Interviewer: An arginine on one of the target's helices has binder side chains gathered all around it. It belongs to a J domain-containing protein from Hymenobacter, possibly just one domain of it, and the binder is a nanobody.

The target sequence is: MKEPPLQSYRARYAAFLLRWAQFSPALPKYYAALAQDRLRQKGHYGITDQQLYSLKNDGNMPDNPAIVDVLEELAKQYHPDKIRSEKDARKFLRTWEPRPGRKVQAALQAAA

The starting nanobody is: EVQLVESGGGLVQAGGSLRLSCVASGITVDDNVMAWYRQPPGNERDWVATILFSLTYYADSVKGRFTVSRDNAKNTLYLQMNSLEPEDTATYYCWDESTGIWGQGTLVTVSS

Predicted starting complex, target first:
Amino acid sequence: MKEPPLQSYRARYAAFLLRWAQFSPALPKYYAALAQDRLRQKGHYGITDQQLYSLKNDGNMPDNPAIVDVLEELAKQYHPDKIRSEKDARKFLRTWEPRPGRKVQAALQAAA
Amino acid sequence: EVQLVESGGGLVQAGGSLRLSCVASGITVDDNVMAWYRQPPGNERDWVATILFSLTYYADSVKGRFTVSRDNAKNTLYLQMNSLEPEDTATYYCWDESTGIWGQGTLVTVSS
């Protein structure tokens, strides 16, 4: 048996969830349209509104990290006072169950 | 200093149950990905179960029989093992993803 890697897929997902749980309540009402504009300005195309909704509502980690970065920027810009502390984010995550898409779910099970 | 100390191992008849404990110090058990591994006699260390916030994952060989859980007030990770089989005989280790630290292990022997 080899030792588990320090940056396993499960560790990456945990880091994503903690970050998402902090900024998600601070997203503005029209975050999807705002995010699309910024992603295009940064050279990222082909991101759908459904991908953005799935991230925000279900904790579905995207393949492209720029999506998370842009959403976090919007949260900090529009409602910085609603960003959760790390402590409050962890408290939320202890009882809330993410519903990531099939691709993410399969990777989480296989990453052992 | 981070320490993980397993306990609860022992000799049990096939079909029986045991609950293992892993008491952590220097970290909190709900901070990161934590896992149980086992090393059968003369074999490599194999993954058993992982806990990640509200999510749990299990190796196919233990799914439905073992349950990983935690008690944040006691800073303790648990492994409830039911319907034990001789093939479950191993030294069981607690592992913390963020530090890479292993406990010293607790021996479980399942007699036929």
């Amino acid at each position: 048996m080899k030792e588990p890697p320090l940056q396993s897929y499960r560790a990456r997902y945990a880091a994503f969830l903690l970050r998402w749980a902090q900024f998600s309540p601070a997203l503005p009402k029209y975050y999807a349209a705002l995010a699309q504009d910024r992603l295009r300005q940064k050279g990222h195309y082909g991101i759908t509104d459904q991908q953005l909704y799935s991230l925000k509502n279900d904790g579905n980690m995207p393949d492209n990290p720029a999506i998370v970065d842009v959403l976090e920027e919007l949260a900090k810009q529009y409602h910085p006072d609603k960003i959760r502390s790390e402590k409050d984010a962890r408290k939320f995550l202890r009882t809330w169950e993410p519903r990531p898409g099939r691709k993410v779910q399969a990777a989480l099970q296989a990453a052992a | 200093e981070v320490q993980l100390v397993e306990s609860g191992g022992g000799l049990v008849q096939a079909g029986g149950s045991l609950r293992l404990s892993c008491v952590a110090s220097g970290i909190t058990v709900d901070d990161n990905v934590m896992a149980w591994y086992r090393q059968p006699p003369g074999n490599e260390r194999d993954w058993v179960a992982t806990i990640l916030f509200s999510l749990t994952y299990y190796a196919d060989s233990v799914k439905g029989r073992f349950t990983v859980s935690r008690d944040n007030a006691k800073n303790t990770l648990y492994l409830q093992m039911n319907s034990l089989e001789p093939e479950d005989t191993a030294t069981y280790y607690c592992w913390d993803e963020s530090t890479g630290i292993w406990g010293q292990g607790t021996l479980v022997t399942v007699s036929s």

What are we looking at?

Designer: Every structure and outcome here is computed, and none of these binders has been made or tested. Numbering runs sequentially along each chain, without an antibody scheme. That arginine is the target's Arg10. The binder's CDR2 lies beside it, CDR1 meets the target's Arg90 and Arg94, and CDR3 and the framework reach the amino-terminal stretch. Each round mutates the reference, meaning the best design so far.

Interviewer: Round 1 mutates the binder with Asp31Gln, Leu52Asp and Tyr57Gln. Asp31 forms a salt bridge with the target's Arg90, Leu52 rests against its Arg10, Tyr13 and Ala14, and Tyr57 against its Arg10 and Leu108. What happens?

Designer: Predicted affinity is far lower, and no reliable binding pose emerges. Losing a charge pair while making two hydrophobic contacts polar is a plausible cause, though the effects can't be separated.

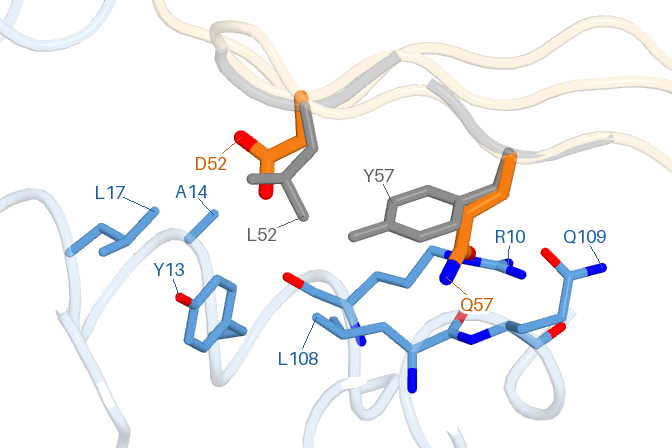
Leu52Asp and Tyr57Gln, laid onto the earlier pose, with old side chains gray, new ones orange and target residues, including Arg10, Tyr13 and Leu108, blue. These views use one predicted model apiece and draw its polar contacts as dashes; the text counts only contacts that most of the models share.

Interviewer: Round 2 combines Leu55Val, Tyr57Phe and Glu97Asp. Leu55 touches the target's Glu97 and Pro98, Tyr57 its Arg10 and Leu108, and the binder's own Glu97 touches target Ala11.

Designer: These are predicted to destabilize the complex severely, leaving its arrangement uncertain. Each substitution is conservative, but each trims a contacting side chain, and small losses may add up.

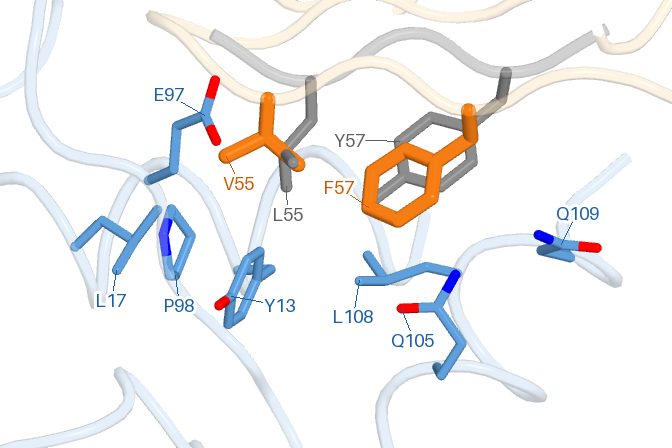
Tyr57Phe and Leu55Val with the target's Tyr13, Pro98 and Leu108.

Interviewer: Round 3 has Asp31Ser, Leu52Gln and Glu97Leu, replacing the residues that meet target Arg90, the patch around Tyr13, and Ala11.

Designer: The modelled interface deteriorates sharply, again without a trustworthy pose. Both polar replacements of Leu52 have now appeared in much weaker predictions, which hints that it needs to be hydrophobic, but neither came alone.

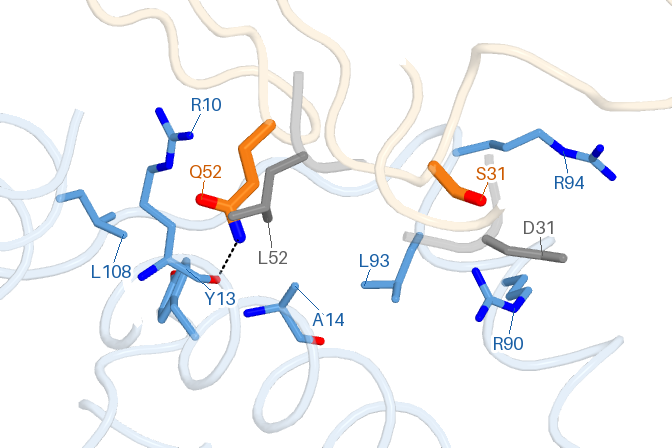
Leu52Gln and Asp31Ser with the target's Tyr13, Ala14 and Arg90.

Interviewer: Round 4 is Val33Asp alone. Val33, in CDR1, sits against the target's Arg10.

Designer: Predicted affinity drops a long way, and the binder has no dependable placement. An acid beside an arginine sounds attractive, but the target's Ala11 and Ala14 are close too. Burying a carboxylate there probably costs more in lost hydration than any pairing repays.

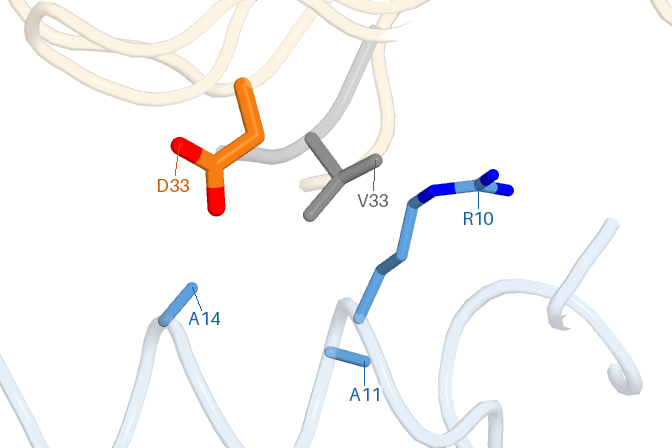
Val33Asp with the target's Arg10, Ala11 and Ala14.

Interviewer: Round 5 is Gly100Leu, at a CDR3 position that makes no lasting contact with the target.

Designer: The modelled interface is essentially unchanged. Leucine doesn't engage the target either, so the added bulk seems to have nothing to work on. The reference keeps glycine.

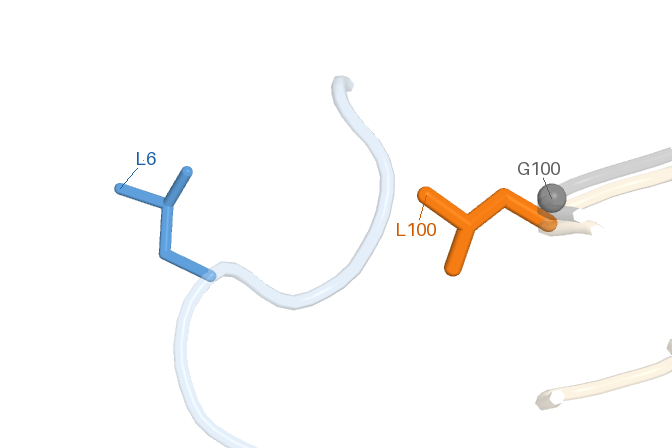
Gly100Leu with the target's Leu6.

Interviewer: Round 6 pairs Phe53Leu with Leu55Gly. Phe53 nestles among the target's Ala14, Leu17 and Leu93, while Leu55 lies against its Glu97 and Pro98.

Designer: The pair is predicted to destabilize the complex greatly, and no pose can be trusted. Leucine may underfill the hydrophobic space between the helices, and glycine removes a side chain while loosening the loop. Either could be responsible.

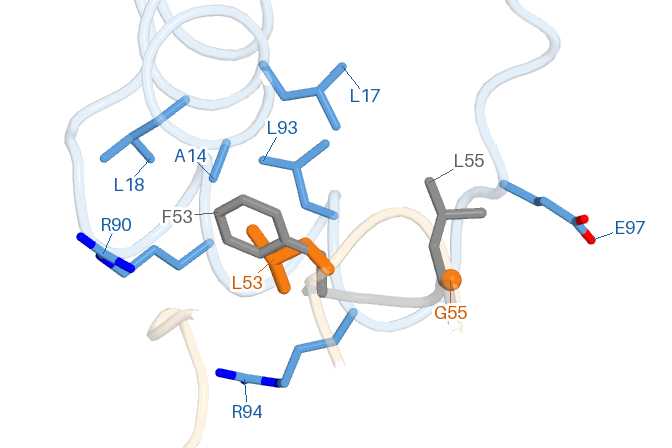
Phe53Leu and Leu55Gly, laid onto the earlier pose, with the target's Ala14, Leu17, Leu93 and Glu97.

Interviewer: Round 7 is Asp31Ala. Besides its salt bridge, Asp31 has a backbone hydrogen bond to the target's Arg90.

Designer: Predicted affinity is higher, and this becomes the reference. Ala31 only grazes Arg90, and the binder's Asp30 stops leaning on target Arg94. Meanwhile target Gln7 gains hydrogen bonds from the binder's Tyr37 and Thr50, and contact with its Trp95. The binder may settle differently, with those gains outweighing the lost charge pair.

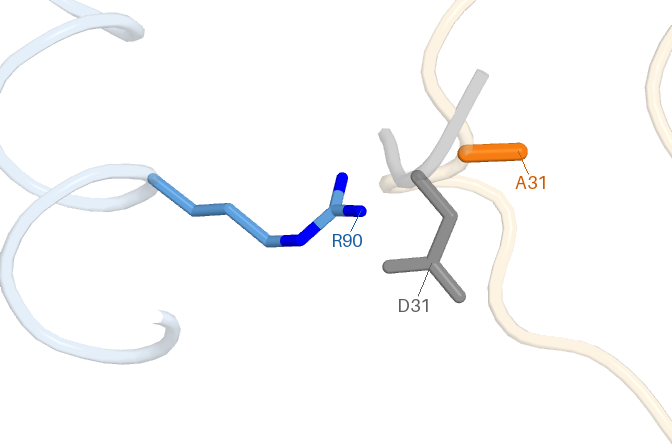
Asp31Ala with the target's Arg90.

Interviewer: Round 8 brings Ser54Gln and Tyr57Asn. Ser54 hydrogen-bonds to the backbone of target Trp96, and Tyr57 now touches the target's Arg10, Leu108 and Gln109.

Designer: The modelled interface deteriorates badly. Gln54 bonds to the backbone of target Arg94 instead and lies along the stretch from there to Glu97. Asn57 merely brushes Leu108 and Gln109, and the binder's Thr50 and Trp95 lose target Gln7. Glutamine's extra contacts may reflect crowding where serine fitted, while asparagine gives up the ring's broad surface.

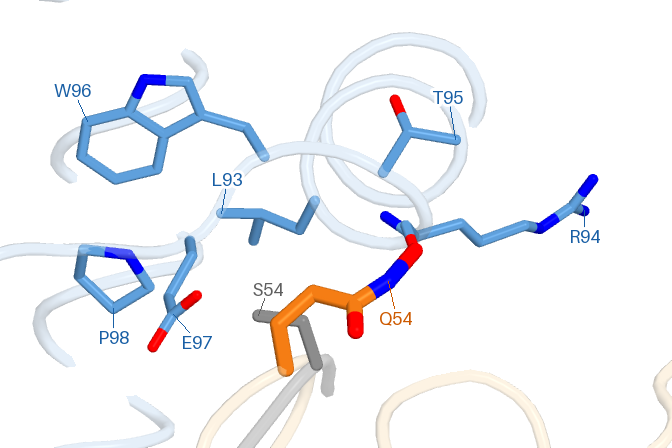
Ser54Gln with the target's Arg94, Thr95, Trp96 and Glu97.

Interviewer: Round 9 takes Tyr57Asn with Leu55Met. Leu55 currently rests on target Pro98, and Tyr57 has the same partners as before.

Designer: Predicted affinity is lower. Met55 keeps Pro98 and reaches target Tyr13, but Asn57 hardly meets Arg10 or Gln109, and the binder's Tyr37 and Thr50 lose their bonds to Gln7. Asparagine is common to this round and the previous one, so it is a suspect, though never isolated.

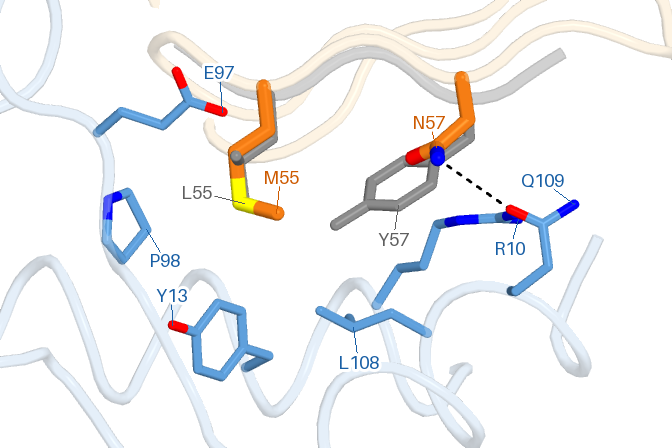
Leu55Met and Tyr57Asn with the target's Arg10, Tyr13, Pro98 and Leu108.

Interviewer: Round 10 is Asn32Asp with Leu55Arg. Asn32 touches the target's Ala14 and hydrogen-bonds to its Arg90, and Leu55 rests on its Pro98.

Designer: They are predicted to destabilize the complex strongly. Yet Asp32 forms a salt bridge with Arg90, and Arg55 forms one with target Glu97 and bonds to the Pro98 backbone. Lost are the Ala14 contact, binder Asp30's backbone bond to Arg90, and the bonds from Tyr37 and Thr50 to target Gln7. The new charge pairs may not repay the water they displace and the contacts they disturb.

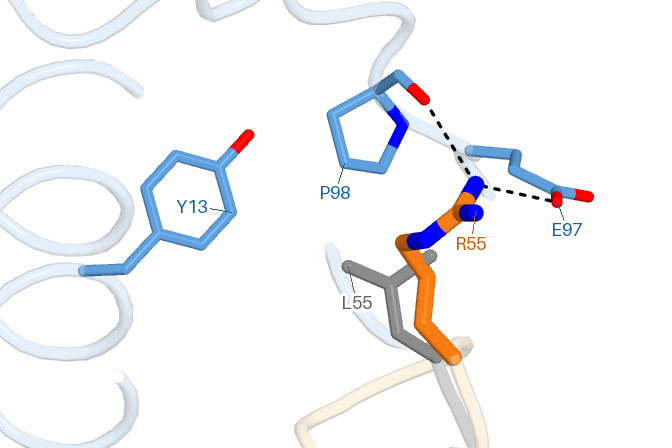
Leu55Arg with the target's Tyr13, Glu97 and Pro98.

Interviewer: Round 11 has Tyr57Leu and Ala59Ser. Tyr57 touches the target's Arg10, Leu108 and Gln109, while Ala59 has no regular partner.

Designer: The modelled interface improves, and both mutations enter the reference. Leu57 retains Arg10 and Leu108, and Ser59 skims Gln109. The binder's Ser54 gains a hydrogen bond to the backbone of target Leu93, and its Tyr58 a backbone bond to Gln109, although the Gln7 contacts go. Leucine may let CDR2 seat more closely while staying hydrophobic. Phenylalanine's showing in round 2 is hard to compare, given its companions.

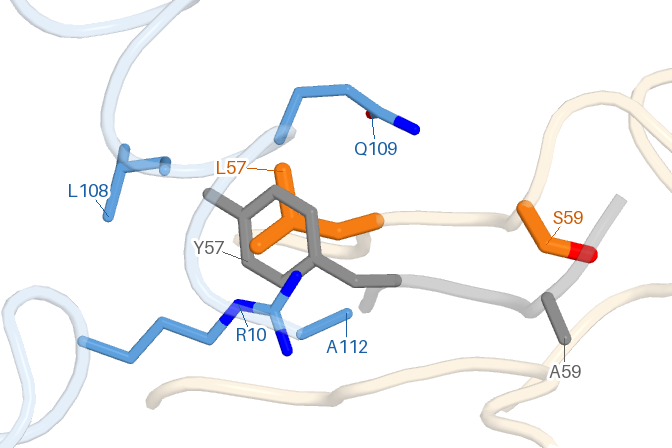
Tyr57Leu and Ala59Ser with the target's Arg10, Leu108 and Gln109.

Interviewer: Round 12 combines Asn32Lys, Val33Ala and Tyr58His. Asn32 meets target Ala14 and Arg90, Val33 lightly touches Arg10, Ala11 and Ala14, and Tyr58 has that backbone bond to Gln109.

Designer: Here predicted affinity is much lower. Lys32 keeps Ala14 but loses the bond to Arg90, Ala33 falls out of contact, and His58 preserves the backbone bond. A positive charge near Arg90 and a gap left by valine are both plausible costs.

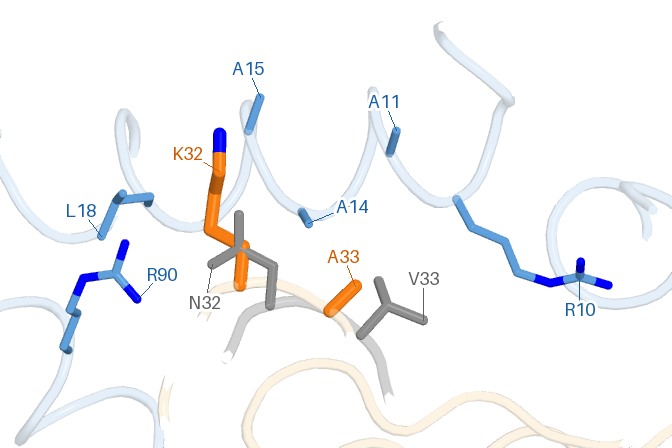
Asn32Lys and Val33Ala with the target's Arg10, Ala14 and Arg90.

Interviewer: Round 13 makes Ala31Asp, Leu52Phe and Ser98Ile. Ala31 grazes target Arg90, Leu52 lies against Arg10, Tyr13 and Ala14, and Ser98 has no consistent contact.

Designer: The set is predicted to stabilize the complex and becomes the reference. Asp31 recovers its salt bridge and backbone bond with Arg90, Phe52 sits against Tyr13 and Ala14, and Ile98 just reaches target Gln7 and Ala11. The binder's Asp30 and Ser54 gain contact with target Arg94, and its Glu97 with Arg10. Its Asn32 lets go of Ala14 and Arg90, and Leu57 of Arg10. A larger ring could suit the Tyr13 patch, but credit can't be divided. Since removing Asp31 helped earlier, its value may depend on its surroundings.

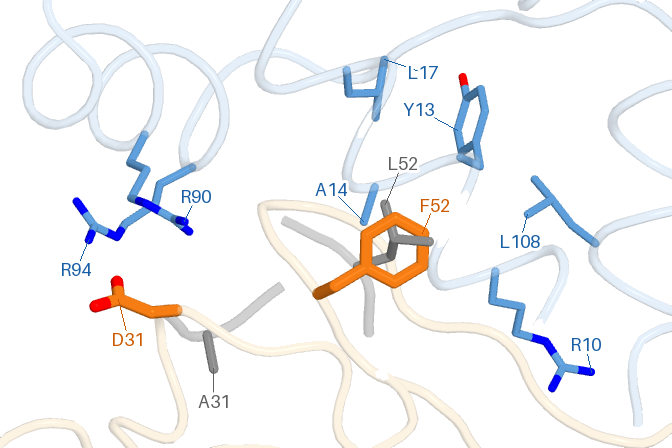
Leu52Phe and Ala31Asp with the target's Tyr13, Ala14, Arg90 and Arg94.

Interviewer: Round 14 is Ser59Ala, undoing the serine that skims target Gln109.

Designer: Predicted affinity holds about level, so serine stays. Alanine skims Gln109 too, and binder Leu57 regains target Arg10. The hydroxyl seems dispensable, which points to Leu57 as the likelier contributor in round 11.

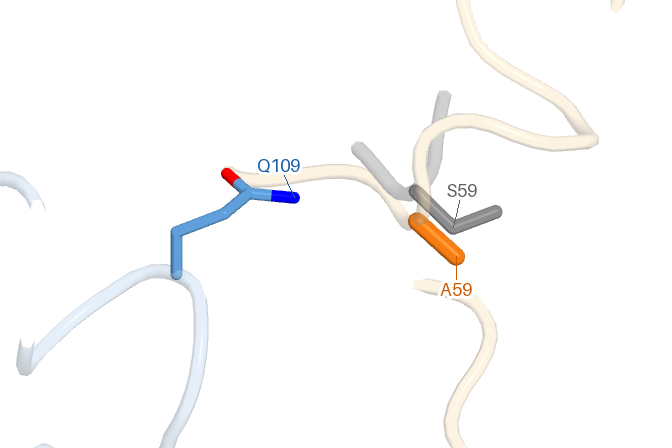
Ser59Ala with the target's Gln109.

Interviewer: Round 15 is Glu97Asp. The binder's Glu97 now hydrogen-bonds to target Ser8 and forms a salt bridge with Arg10.

Designer: The modelled interface neither improves nor deteriorates appreciably, and the reference stands. The shorter Asp97 keeps Ser8 but loses Arg10, which Leu57 touches again. That salt bridge appears optional here.

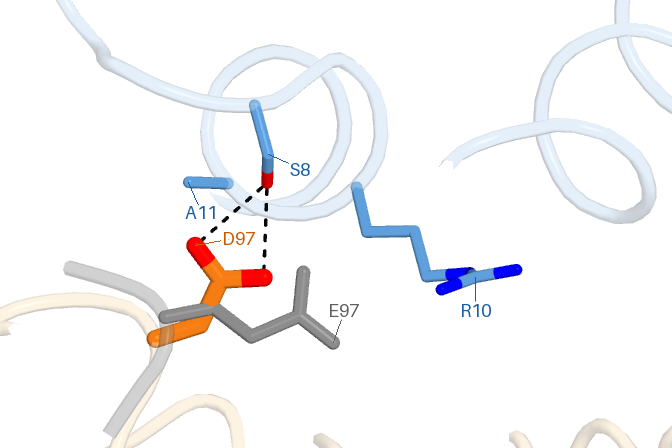
Glu97Asp with the target's Ser8, Arg10 and Ala11.

Interviewer: Round 16 is Ile98Thr. Ile98 has only glancing contact with the target's Gln7 and Ala11.

Designer: There is little change in predicted affinity, and isoleucine is retained. Thr98 loses even those touches, suggesting that this position contributed little in round 13.

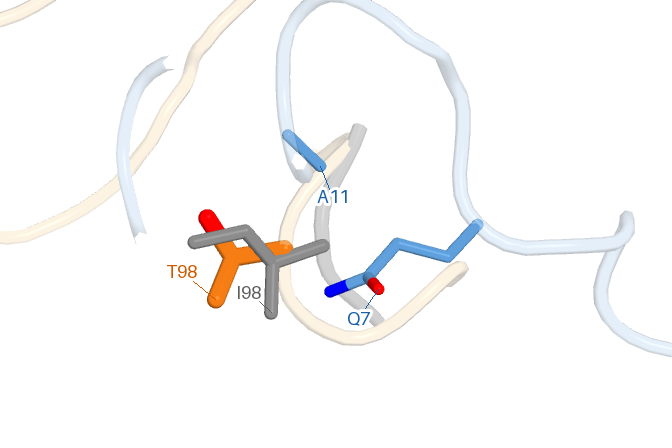
Ile98Thr with the target's Gln7 and Ala11.

Interviewer: Round 17 pairs Asp31Glu with Glu97Asn. Asp31 holds the target's Arg90, and the binder's Glu97 holds its Ser8 and Arg10.

Designer: A large deterioration appears in the modelled interface. Glu31 keeps its charge yet scarcely meets Arg90, and Asn97 only brushes target Glu3 and Ala11. The binder's Ser54 also loses target Arg94. Each salt bridge has been dispensable in some setting, so the cost may come from losing both along with the Ser8 bond, or from glutamate's length fitting poorly.

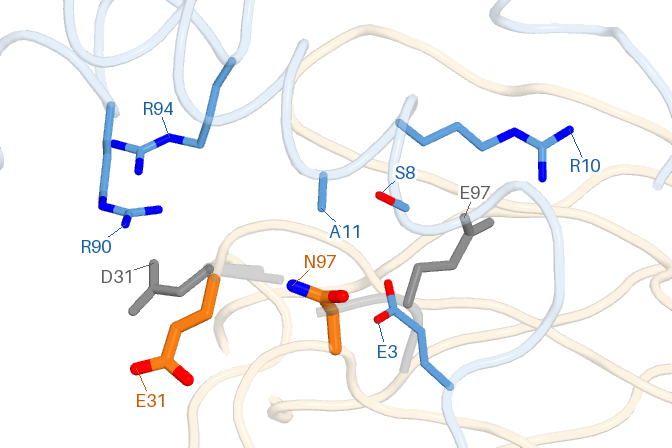
Glu97Asn and Asp31Glu with the target's Ser8, Arg10 and Arg90.

Interviewer: Which design comes out best overall?

Designer: The one from round 13, which differs from the start by Leu52Phe, Tyr57Leu, Ala59Ser and Ser98Ile. Its predicted affinity is far higher than the starting design's, and its interface is modelled with confidence.

Its sequence is: EVQLVESGGGLVQAGGSLRLSCVASGITVDDNVMAWYRQPPGNERDWVATIFFSLTLYSDSVKGRFTVSRDNAKNTLYLQMNSLEPEDTATYYCWDEITGIWGQGTLVTVSS

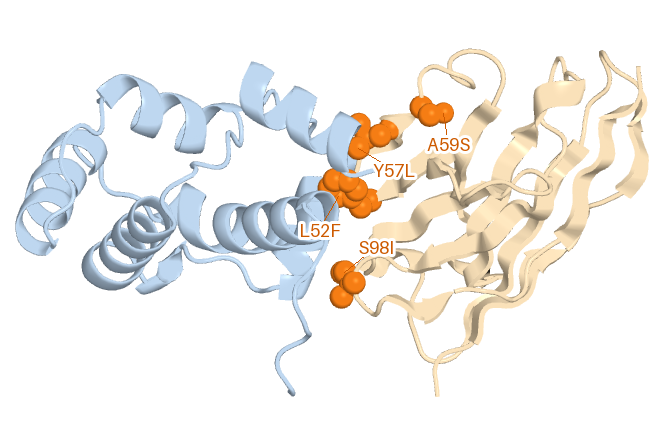
The whole final complex, with the target pale blue, the binder pale orange and side chains that differ from the start as orange spheres.

Interviewer: So what does this target want from a binder?

Designer: The predictions favor a hydrophobic CDR2, with Phe52 and Phe53 covering the target's Tyr13, Ala14, Leu17 and Leu93, Leu55 on its Pro98, and leucine at 57 near its Leu108. They favor a small Ser54 bonding to the backbone of target Leu93 and Trp96, and Tyr58 making a backbone bond to Gln109.

Around that core, the binder's Asp30 and Asp31 pair with target Arg94 and Arg90, though alanine at 31 was favored in an earlier setting. Either acid serves at binder position 97, bonding to target Ser8, and the binder's Trp47 and Thr50 lie against Arg10. Positions 59, 98 and 100 seem indifferent to the substitutions tried.

The clearest thing to avoid is aspartate in place of Val33. With less certainty, because the mutations came in groups, the predictions disfavor polar residues at 52 or 57, shrinking 53 or 55, enlarging 54, and adding charges at 32 or 55, even where a new salt bridge forms.